Q: An isoleucine on a helix stands out in this site, just beyond a loop carrying a glycine and a serine. It belongs to the toxin component of an Actinomycetes toxin-antitoxin system, and the binder is a nanobody.

The target sequence, possibly a single domain, is: MLTKVNKVEVKESAYKHGVSTIDLLHAVNTPIDVFPMDGYRIVIGAGTDGTLLEIGIRNQVIFHAMKARPKYLRRKR

The starting nanobody is: QVQLQESGGGLVQAGGSLRLSCKASGITVSRYEMTWYRQAPGKERELVALIDYYGTTLTVDSVKGRFTISRDNVQNTVYLEMNNLKPEDTAVYYCNANPRYSPEQYWGQGTQVTVSS

Predicted structure:
Amino acid sequence: MLTKVNKVEVKESAYKHGVSTIDLLHAVNTPIDVFPMDGYRIVIGAGTDGTLLEIGIRNQVIFHAMKARPKYLRRKR
Amino acid sequence: QVQLQESGGGLVQAGGSLRLSCKASGITVSRYEMTWYRQAPGKERELVALIDYYGTTLTVDSVKGRFTISRDNVQNTVYLEMNNLKPEDTAVYYCNANPRYSPEQYWGQGTQVTVSS
Repeated sequence: MLTKVNKVEVKESAYKHGVSTIDLLHAVNTPIDVFPMDGYRIVIGAGTDGTLLEIGIRNQVIFHAMKARPKYLRRKR
Repeated sequence: QVQLQESGGGLVQAGGSLRLSCKASGITVSRYEMTWYRQAPGKERELVALIDYYGTTLTVDSVKGRFTISRDNVQNTVYLEMNNLKPEDTAVYYCNANPRYSPEQYWGQGTQVTVSS
């Protein structure tokens, strides 16, 4: 199921790990890092409490959000 | 058992006002991100407004200035005050409770809002 938030679309799968709407929007609007993938990207940003989140985006559809996994926090590799 | 019960919907003429209520039992609304969604027939569900754990609100552009979300922690109830209603606001409005960093969401059954021209 797809939910509209203004011009952004968020898939129901993005809520699977309990990241709130306000936290995921904060993270994508203040990105710390972006990792290109095959057909999508991972945006690393902070939620409103400073927790680092990984946000999966395909085009303008957010399909994934969770606490950032360590592999995205180590840039030298 | 968690329940969210919406009320306050109905038929109203364009330019009119309604206040929707979402009364919660089994959870404390201040510990959840409480969201109003709406869905019109044949359309995707869309977020209308939310209020988070700290009382911070977000209202989408299409209803900004016309709709106000608020929370009453004593009554354990979330409200959506809808002013200057337009036919395009016609939809079923749903209350949602989303905990932080847990997969359990809760949904109300929805309340119909119909705005006639």

How do the two meet?

A: All structures and outcomes here come from computed predictions, not measurements, and numbering runs sequentially along each chain. The binder's framework pairs backbones with target Lys4, on a strand. Its CDR1 and CDR2 loops meet target Ser20, Thr21 and Ile22, while CDR3 reaches target Gly18, Asp23 and Asp49. Each variant is built on, and compared with, the current lead.

Q: Suppose someone swaps in two binder replacements, leucine 50 to tryptophan and proline 103 to tryptophan. Is that an upgrade for binding?

A: No, a predicted downgrade. Leu50 in CDR2 rests against target Thr21 and Ile22, while Pro103 in CDR3 only grazes target Lys16. The variant has no reliably modelled position on the target. A bulky ring may crowd the space at 50, but either replacement could be responsible.

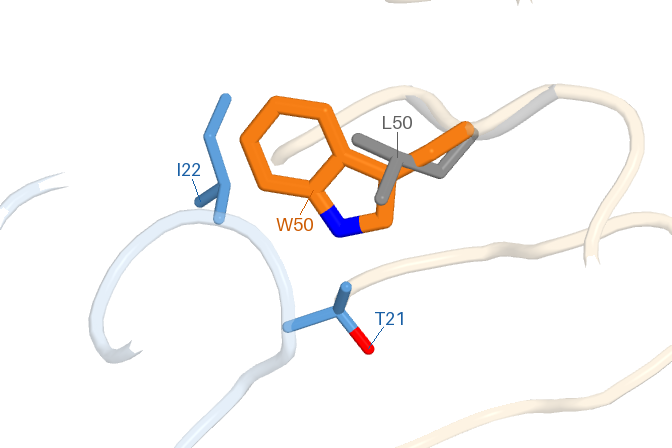
Leucine 50 to tryptophan near target Thr21 and Ile22, overlaid on the earlier pose, with the old side chain gray, the new one orange and target residues blue. Dashes in these pictures mark polar contacts in a single prediction; the text follows the consensus of the predictions, so the two can differ.

Q: What consequence does arginine 100 to glutamine have for binding?

A: Predicted binding becomes weaker. Arg100 in CDR3 forms salt bridges with target Asp23 and Asp49 and a hydrogen bond with target Thr48. With glutamine, the docking is uncertain. A shorter, neutral amide probably cannot satisfy this acidic patch.

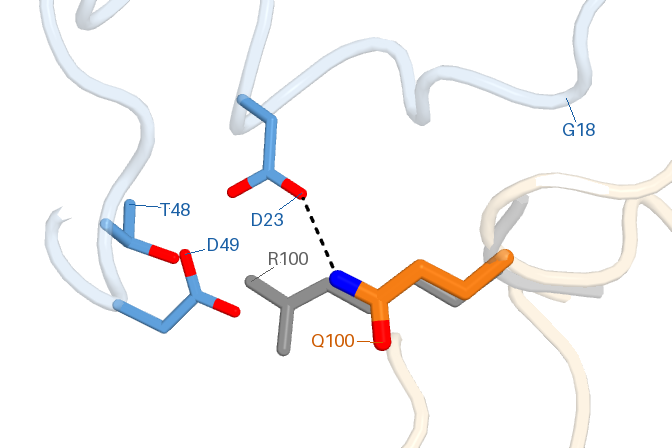
Arginine 100 to glutamine, with target Gly18, Asp23, Thr48 and Asp49.

Q: Does the arginine 100 to glycine variant gain or lose affinity?

A: It loses predicted affinity, and no dependable complex emerges. Glycine has no side chain to offer the target's aspartates, and it may also loosen the loop.

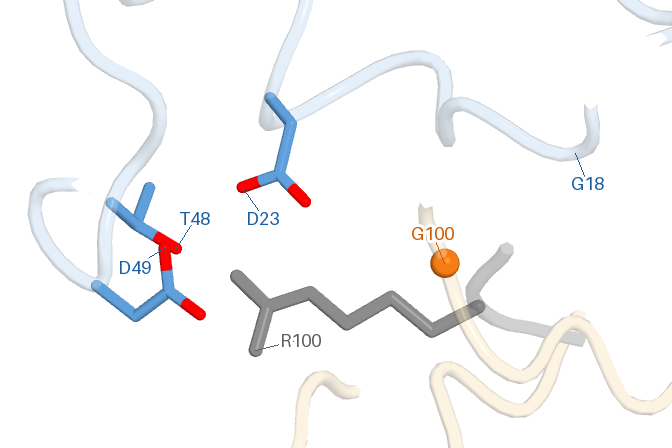
Arginine 100 to glycine, with target Gly18, Asp23, Thr48 and Asp49.

Q: Is the tyrosine 101 to valine variant worse at binding than the current lead?

A: Yes, it is predicted to be worse, with its placement unresolved. Tyr101 in CDR3 makes a backbone hydrogen bond with target Gly18 and lies against target Val19, Thr51, Leu53 and Lys67. Valine is hydrophobic but likely too short to span that surface.

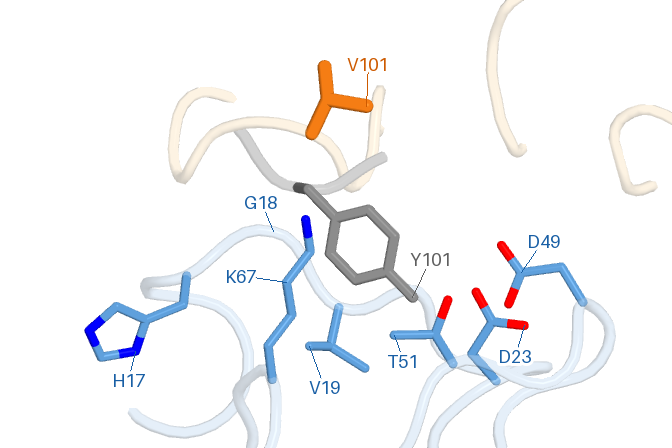
Tyrosine 101 to valine, overlaid on the earlier pose, with target Gly18, Val19, Thr51 and Lys67.

Q: Is leucine 50 to methionine expected to increase affinity?

A: No, a decrease is expected, and the binder finds no convincing fit. Methionine keeps the hydrophobic character but is unbranched and more flexible. That suggests target Thr21 and Ile22 suit leucine's particular shape.

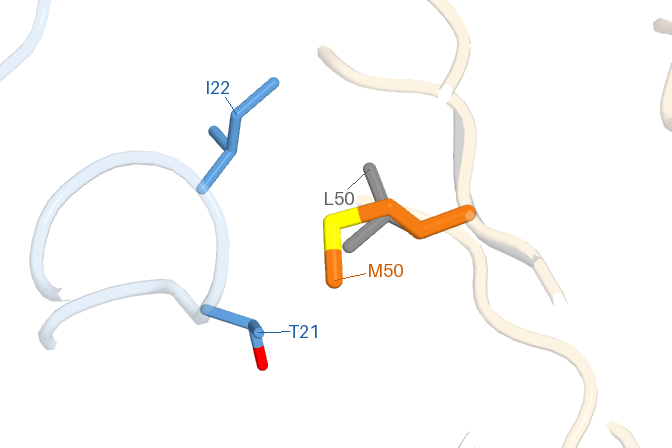
Leucine 50 to methionine, overlaid on the earlier pose, beside target Thr21 and Ile22.

Q: Would aspartate 52 to serine be an upgrade?

A: Yes, a large predicted upgrade, and it becomes the current lead. Asp52 in CDR2 presses against target Ile22, whereas serine only brushes it, and binder Tyr53 now settles against target Ser20. The likely benefit is removing a charge from beside a hydrophobic side chain, where it is costly to shield from water.

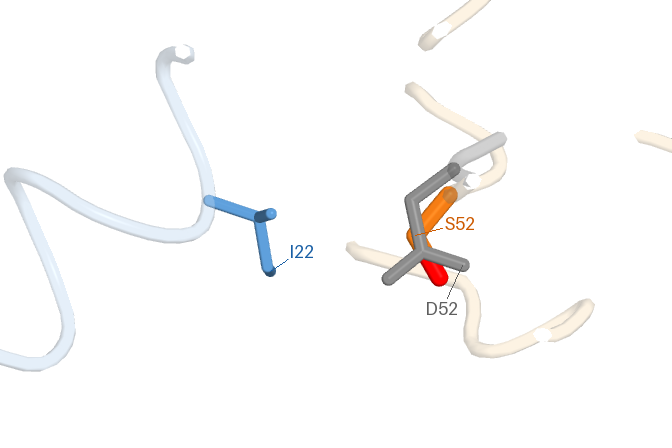
Aspartate 52 to serine beside target Ile22.

Q: What do glutamate 33 to tyrosine and leucine 58 to tyrosine together do to binding?

A: Predicted binding becomes much weaker, with no trustworthy pose. Glu33 in CDR1 hydrogen-bonds to target Ser20 and the backbone of target Thr21 and Ile22. Leu58 in CDR2 covers that same isoleucine. Tyrosine probably cannot reproduce the carboxylate's bonds, although the two replacements cannot be judged separately.

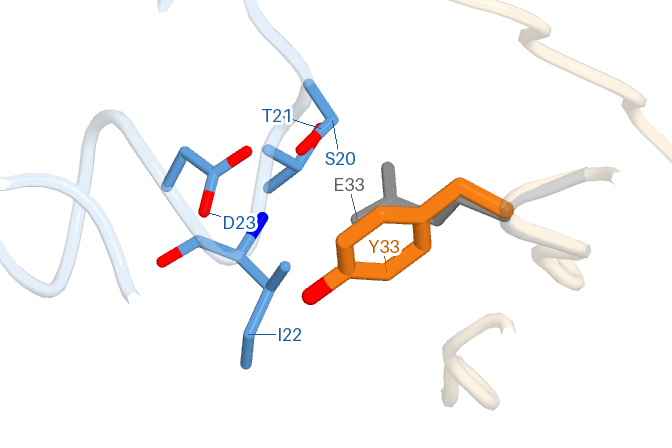
Glutamate 33 to tyrosine, overlaid on the earlier pose, with target Ser20, Thr21, Ile22 and Asp23.

Q: Does a variant with proline 99 to leucine and tyrosine 101 to aspartate gain or lose affinity?

A: It loses a great deal of predicted affinity and cannot be placed with confidence. Pro99 in CDR3 only skims target Gly18. Aspartate at 101 removes the broad ring and brings negative charge toward the target's aspartates. That is the likelier cause, given the valine result, though Leu99 may contribute.

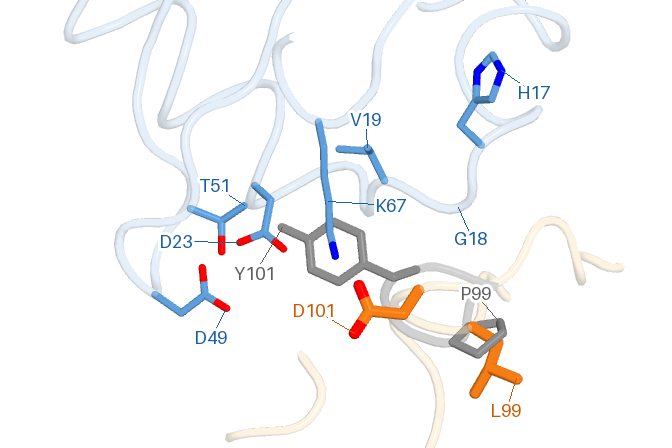
Tyrosine 101 to aspartate and proline 99 to leucine, with target Gly18, Val19, Asp23 and Asp49.

Q: Is the variant with leucine 50 to asparagine and asparagine 98 to alanine a worse binder?

A: Yes, far worse in the prediction, and its orientation is unclear. Asn98 in CDR3 lightly touches target Tyr15, Val19, Ser20 and Thr21. A polar amide at 50 seems a poor partner for target Ile22, but the alanine's share is unknown.

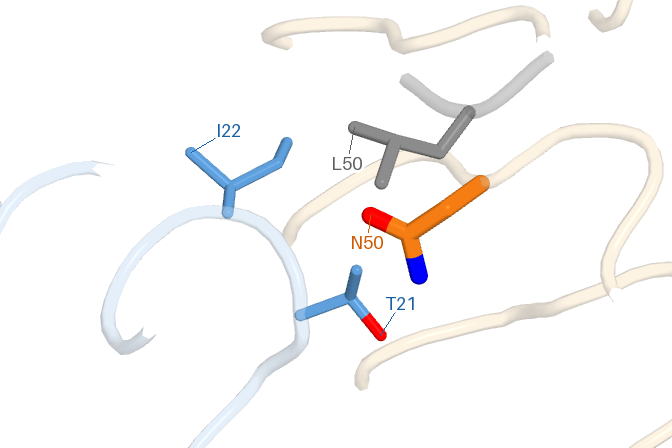
Leucine 50 to asparagine beside target Thr21 and Ile22.

Q: Should glutamine 105 to asparagine increase affinity?

A: No, a decrease is expected. Gln105 in CDR3 just reaches target Glu12 and Tyr15, both helical residues. Asparagine, one carbon shorter, keeps only the faint touch on that tyrosine, so reach may matter here.

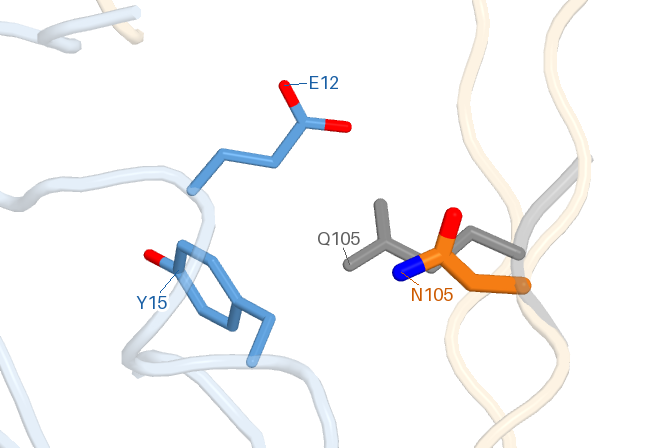
Glutamine 105 to asparagine near target Glu12 and Tyr15.

Q: Suppose tyrosine 54 to histidine comes with glutamine 105 to phenylalanine. Is that an upgrade?

A: No, a predicted downgrade. Tyr54 in CDR2 grazes target Thr48 and Asp49, and histidine keeps only the former. Phe105 lies against target Tyr15 but leaves target Glu12 untouched. Framework contacts with the target's first residues rearrange, and binder Glu33 loses its hydrogen bond to target Ser20. The contacts do not single out a cause.

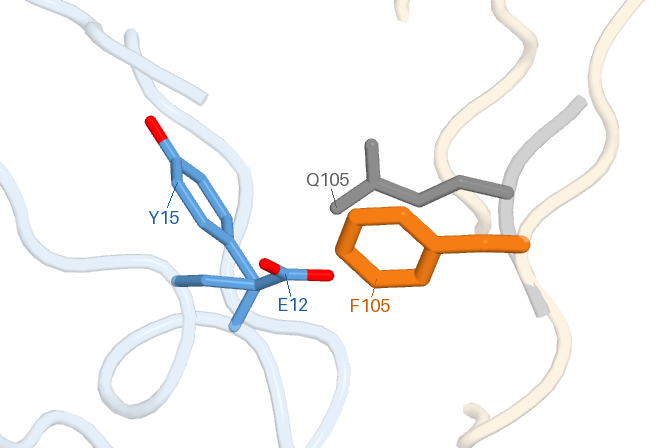
Glutamine 105 to phenylalanine near target Glu12 and Tyr15.

Q: What is the consequence of leucine 58 to glutamine together with arginine 100 to lysine?

A: Predicted binding becomes much weaker, and no firm arrangement appears. Glutamine puts a polar group where leucine meets target Ile22. Lysine keeps the charge at 100 but lacks arginine's forked tip, which can engage several partners at once. Either change could account for the loss.

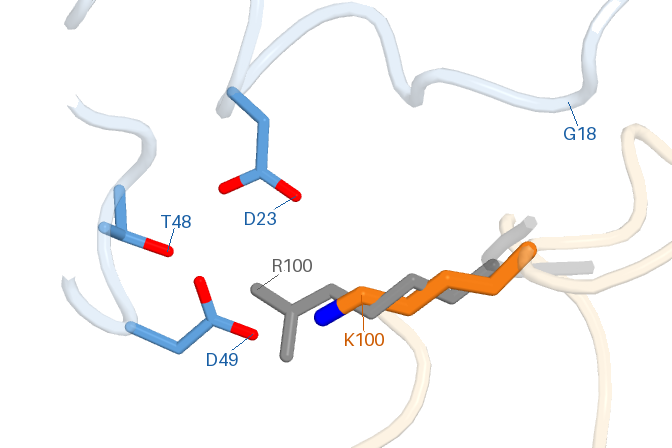
Arginine 100 to lysine, with target Gly18, Asp23, Thr48 and Asp49.

Q: Does the tyrosine 53 to threonine variant gain or lose affinity?

A: It loses predicted affinity. Tyr53 in CDR2 touches and hydrogen-bonds to target Ser20, while threonine makes no lasting contact. It has a hydroxyl, but apparently too little reach. Binder Thr56 also takes over from Leu58 against target Ile22.

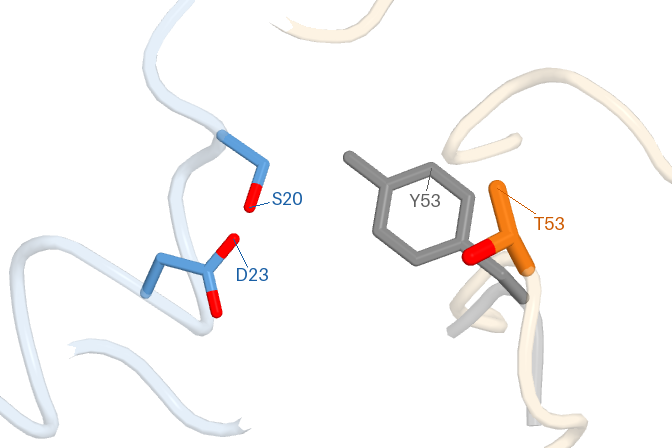
Tyrosine 53 to threonine near target Ser20 and Asp23.

Q: Is the glutamine 105 to arginine variant worse at binding?

A: No, it is predicted to be better, and it becomes the current lead. Arginine turns glutamine's glancing contacts into a salt bridge with target Glu12 and packing against target Tyr15. Length and positive charge together appear to suit this helix, even though binder Glu33 gives up its hydrogen bond to target Ser20.

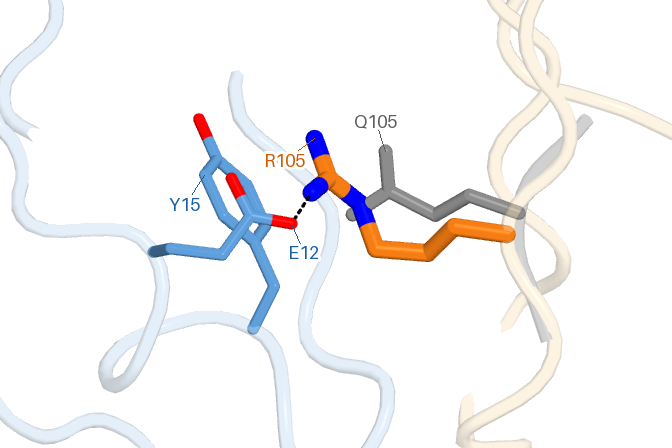
Glutamine 105 to arginine with target Glu12 and Tyr15.

Q: Is glutamate 33 to glutamine expected to increase affinity?

A: No, a large decrease is expected, with no credible docking. Glu33 hydrogen-bonds to target Thr21 and to the backbone there and at Ile22. Exposed backbone NH groups at the start of a helix welcome a negative hydrogen-bond acceptor. Glutamine is nearly the same size but neutral, so the carboxylate itself seems to matter.

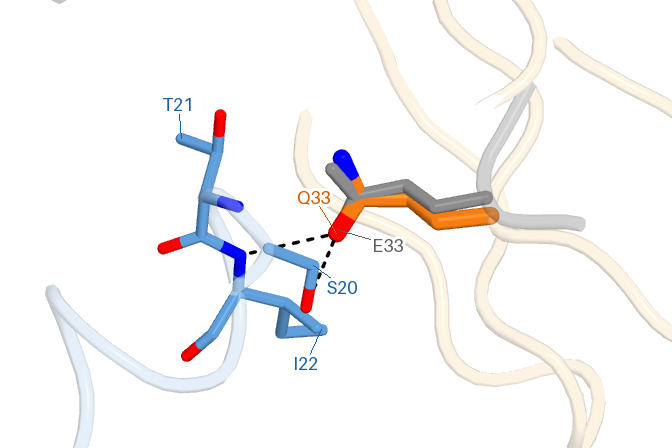
Glutamate 33 to glutamine with target Ser20, Thr21 and Ile22.

Q: Would tyrosine 54 to aspartate be an upgrade?

A: No, the prediction is more of a wash, and the lead keeps tyrosine. Its light touches on target Thr48 and Asp49 disappear, and aspartate makes no persistent contact. This position probably contributes little.

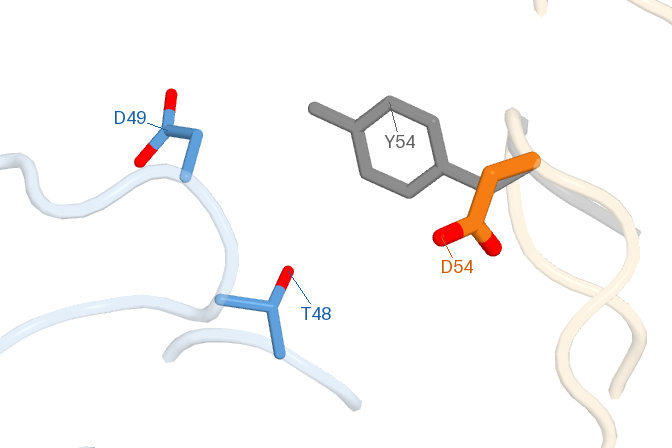
Tyrosine 54 to aspartate near target Thr48 and Asp49.

Q: What consequence do asparagine 98 to glutamine and proline 99 to lysine have?

A: Predicted binding becomes stronger, and both enter the current lead. Asn98 only brushes target Tyr15 and Thr21, whereas Gln98 rests on target Ser20. Lys99, like proline, merely skims target Gly18. Binder Glu33 trades a hydrogen bond to target Thr21 for one to Ser20, binder Leu47 meets target Thr21, and binder Tyr101 gains a hydrogen bond to target Asp49. The loop may be seated better, but neither replacement can take the credit alone.

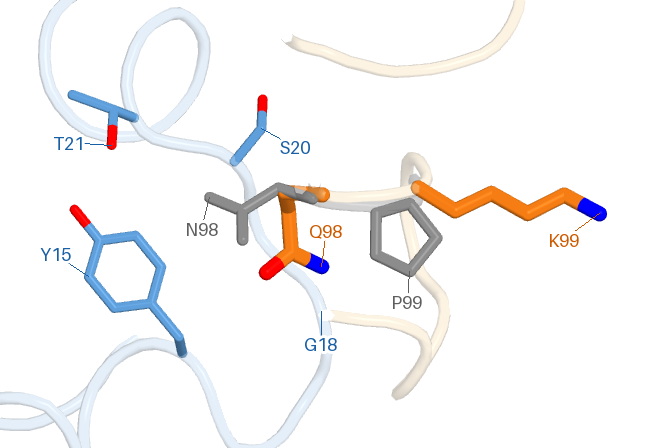
Asparagine 98 to glutamine and proline 99 to lysine, with target Tyr15, Gly18, Ser20 and Thr21.

Q: Does the glutamine 98 to methionine variant gain or lose affinity?

A: Neither: predicted affinity is about the same, and glutamine stays. Methionine extends the contact from target Ser20 to Tyr15, Gly18 and Val19. Touching more residues brings no evident benefit, and the contacts do not explain why.

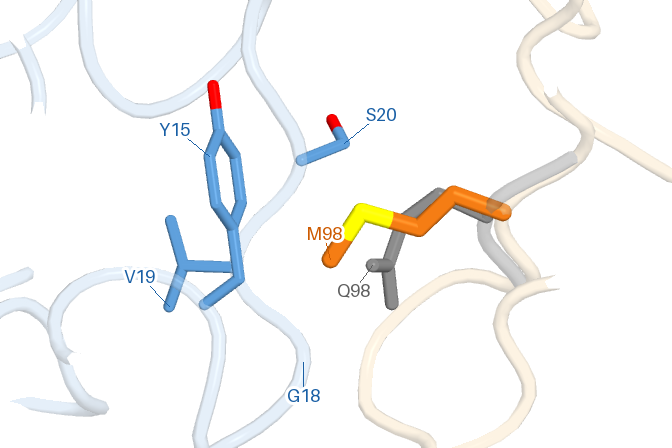
Glutamine 98 to methionine with target Tyr15, Gly18, Val19 and Ser20.

Q: Is the variant with tyrosine 101 to glutamate and arginine 105 to methionine worse at binding?

A: Yes, it is predicted to be far worse. Glu101 only grazes target Gly18, losing tyrosine's packing and its hydrogen bonds to target Gly18 and Asp49. Met105 still lies on target Tyr15 but cannot form the salt bridge with target Glu12. Binder Glu33 also loses its hydrogen bond to target Ser20 and its packing on Ile22, while regaining a bond to Thr21. Both replacements plausibly hurt.

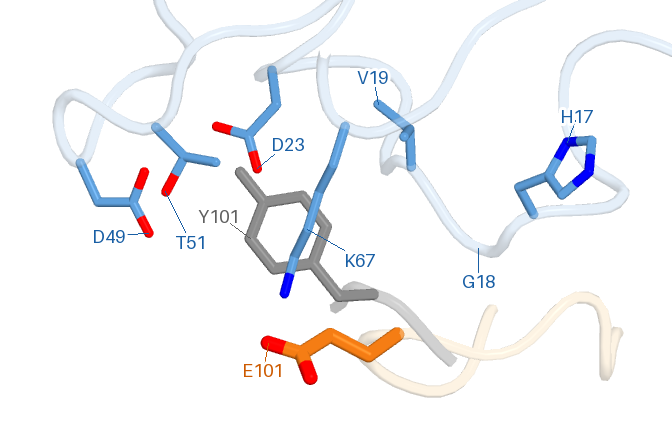
Tyrosine 101 to glutamate, with target Gly18, Val19, Asp49, Thr51 and Lys67.

Q: Which design comes out best overall?

A: The one carrying aspartate 52 to serine, asparagine 98 to glutamine, proline 99 to lysine and glutamine 105 to arginine. It has a confidently modelled interface and is predicted to bind far better than the starting nanobody.

Its sequence is: QVQLQESGGGLVQAGGSLRLSCKASGITVSRYEMTWYRQAPGKERELVALISYYGTTLTVDSVKGRFTISRDNVQNTVYLEMNNLKPEDTAVYYCNAQKRYSPERYWGQGTQVTVSS

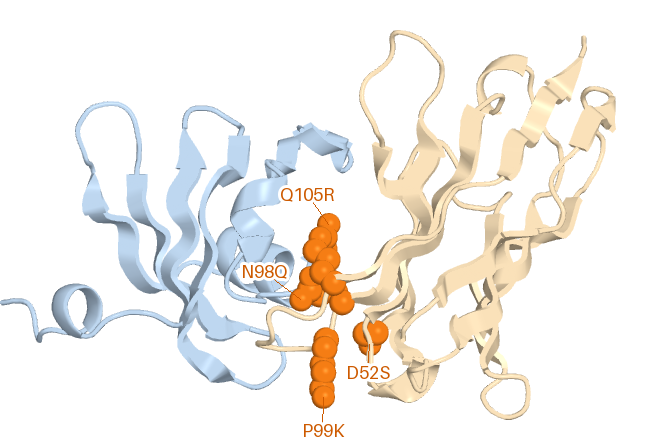
The final complex, with the target pale blue, the binder pale orange and side chains that differ from the start as orange spheres.

Q: What does this target want from a binder?

A: The predictions favor a carboxylate at binder position 33, facing the backbone of target Thr21 and Ile22. Around that isoleucine, they favor leucine at 50 and a small, uncharged residue at 52. Leu58 also covers it, though that position is never changed alone.

They favor arginine at 100 for target Asp23 and Asp49, and at 105 for target Glu12 and Tyr15. Tyrosine suits 101, across target Val19, Thr51, Leu53 and Lys67, and also 53, reaching target Ser20. Gln98 and Lys99 are favored as a pair, with some latitude at 98 and 54. The framework's backbone pairing with target Lys4 persists in the final design, but its importance is untested.

The predictions argue against neutralizing Glu33 or Arg100, reshaping Leu50, restoring aspartate at 52, shortening residue 105, or giving up the rings at 53 and 101. Even glutamine for glutamate at 33, or methionine for leucine at 50, lowers predicted affinity.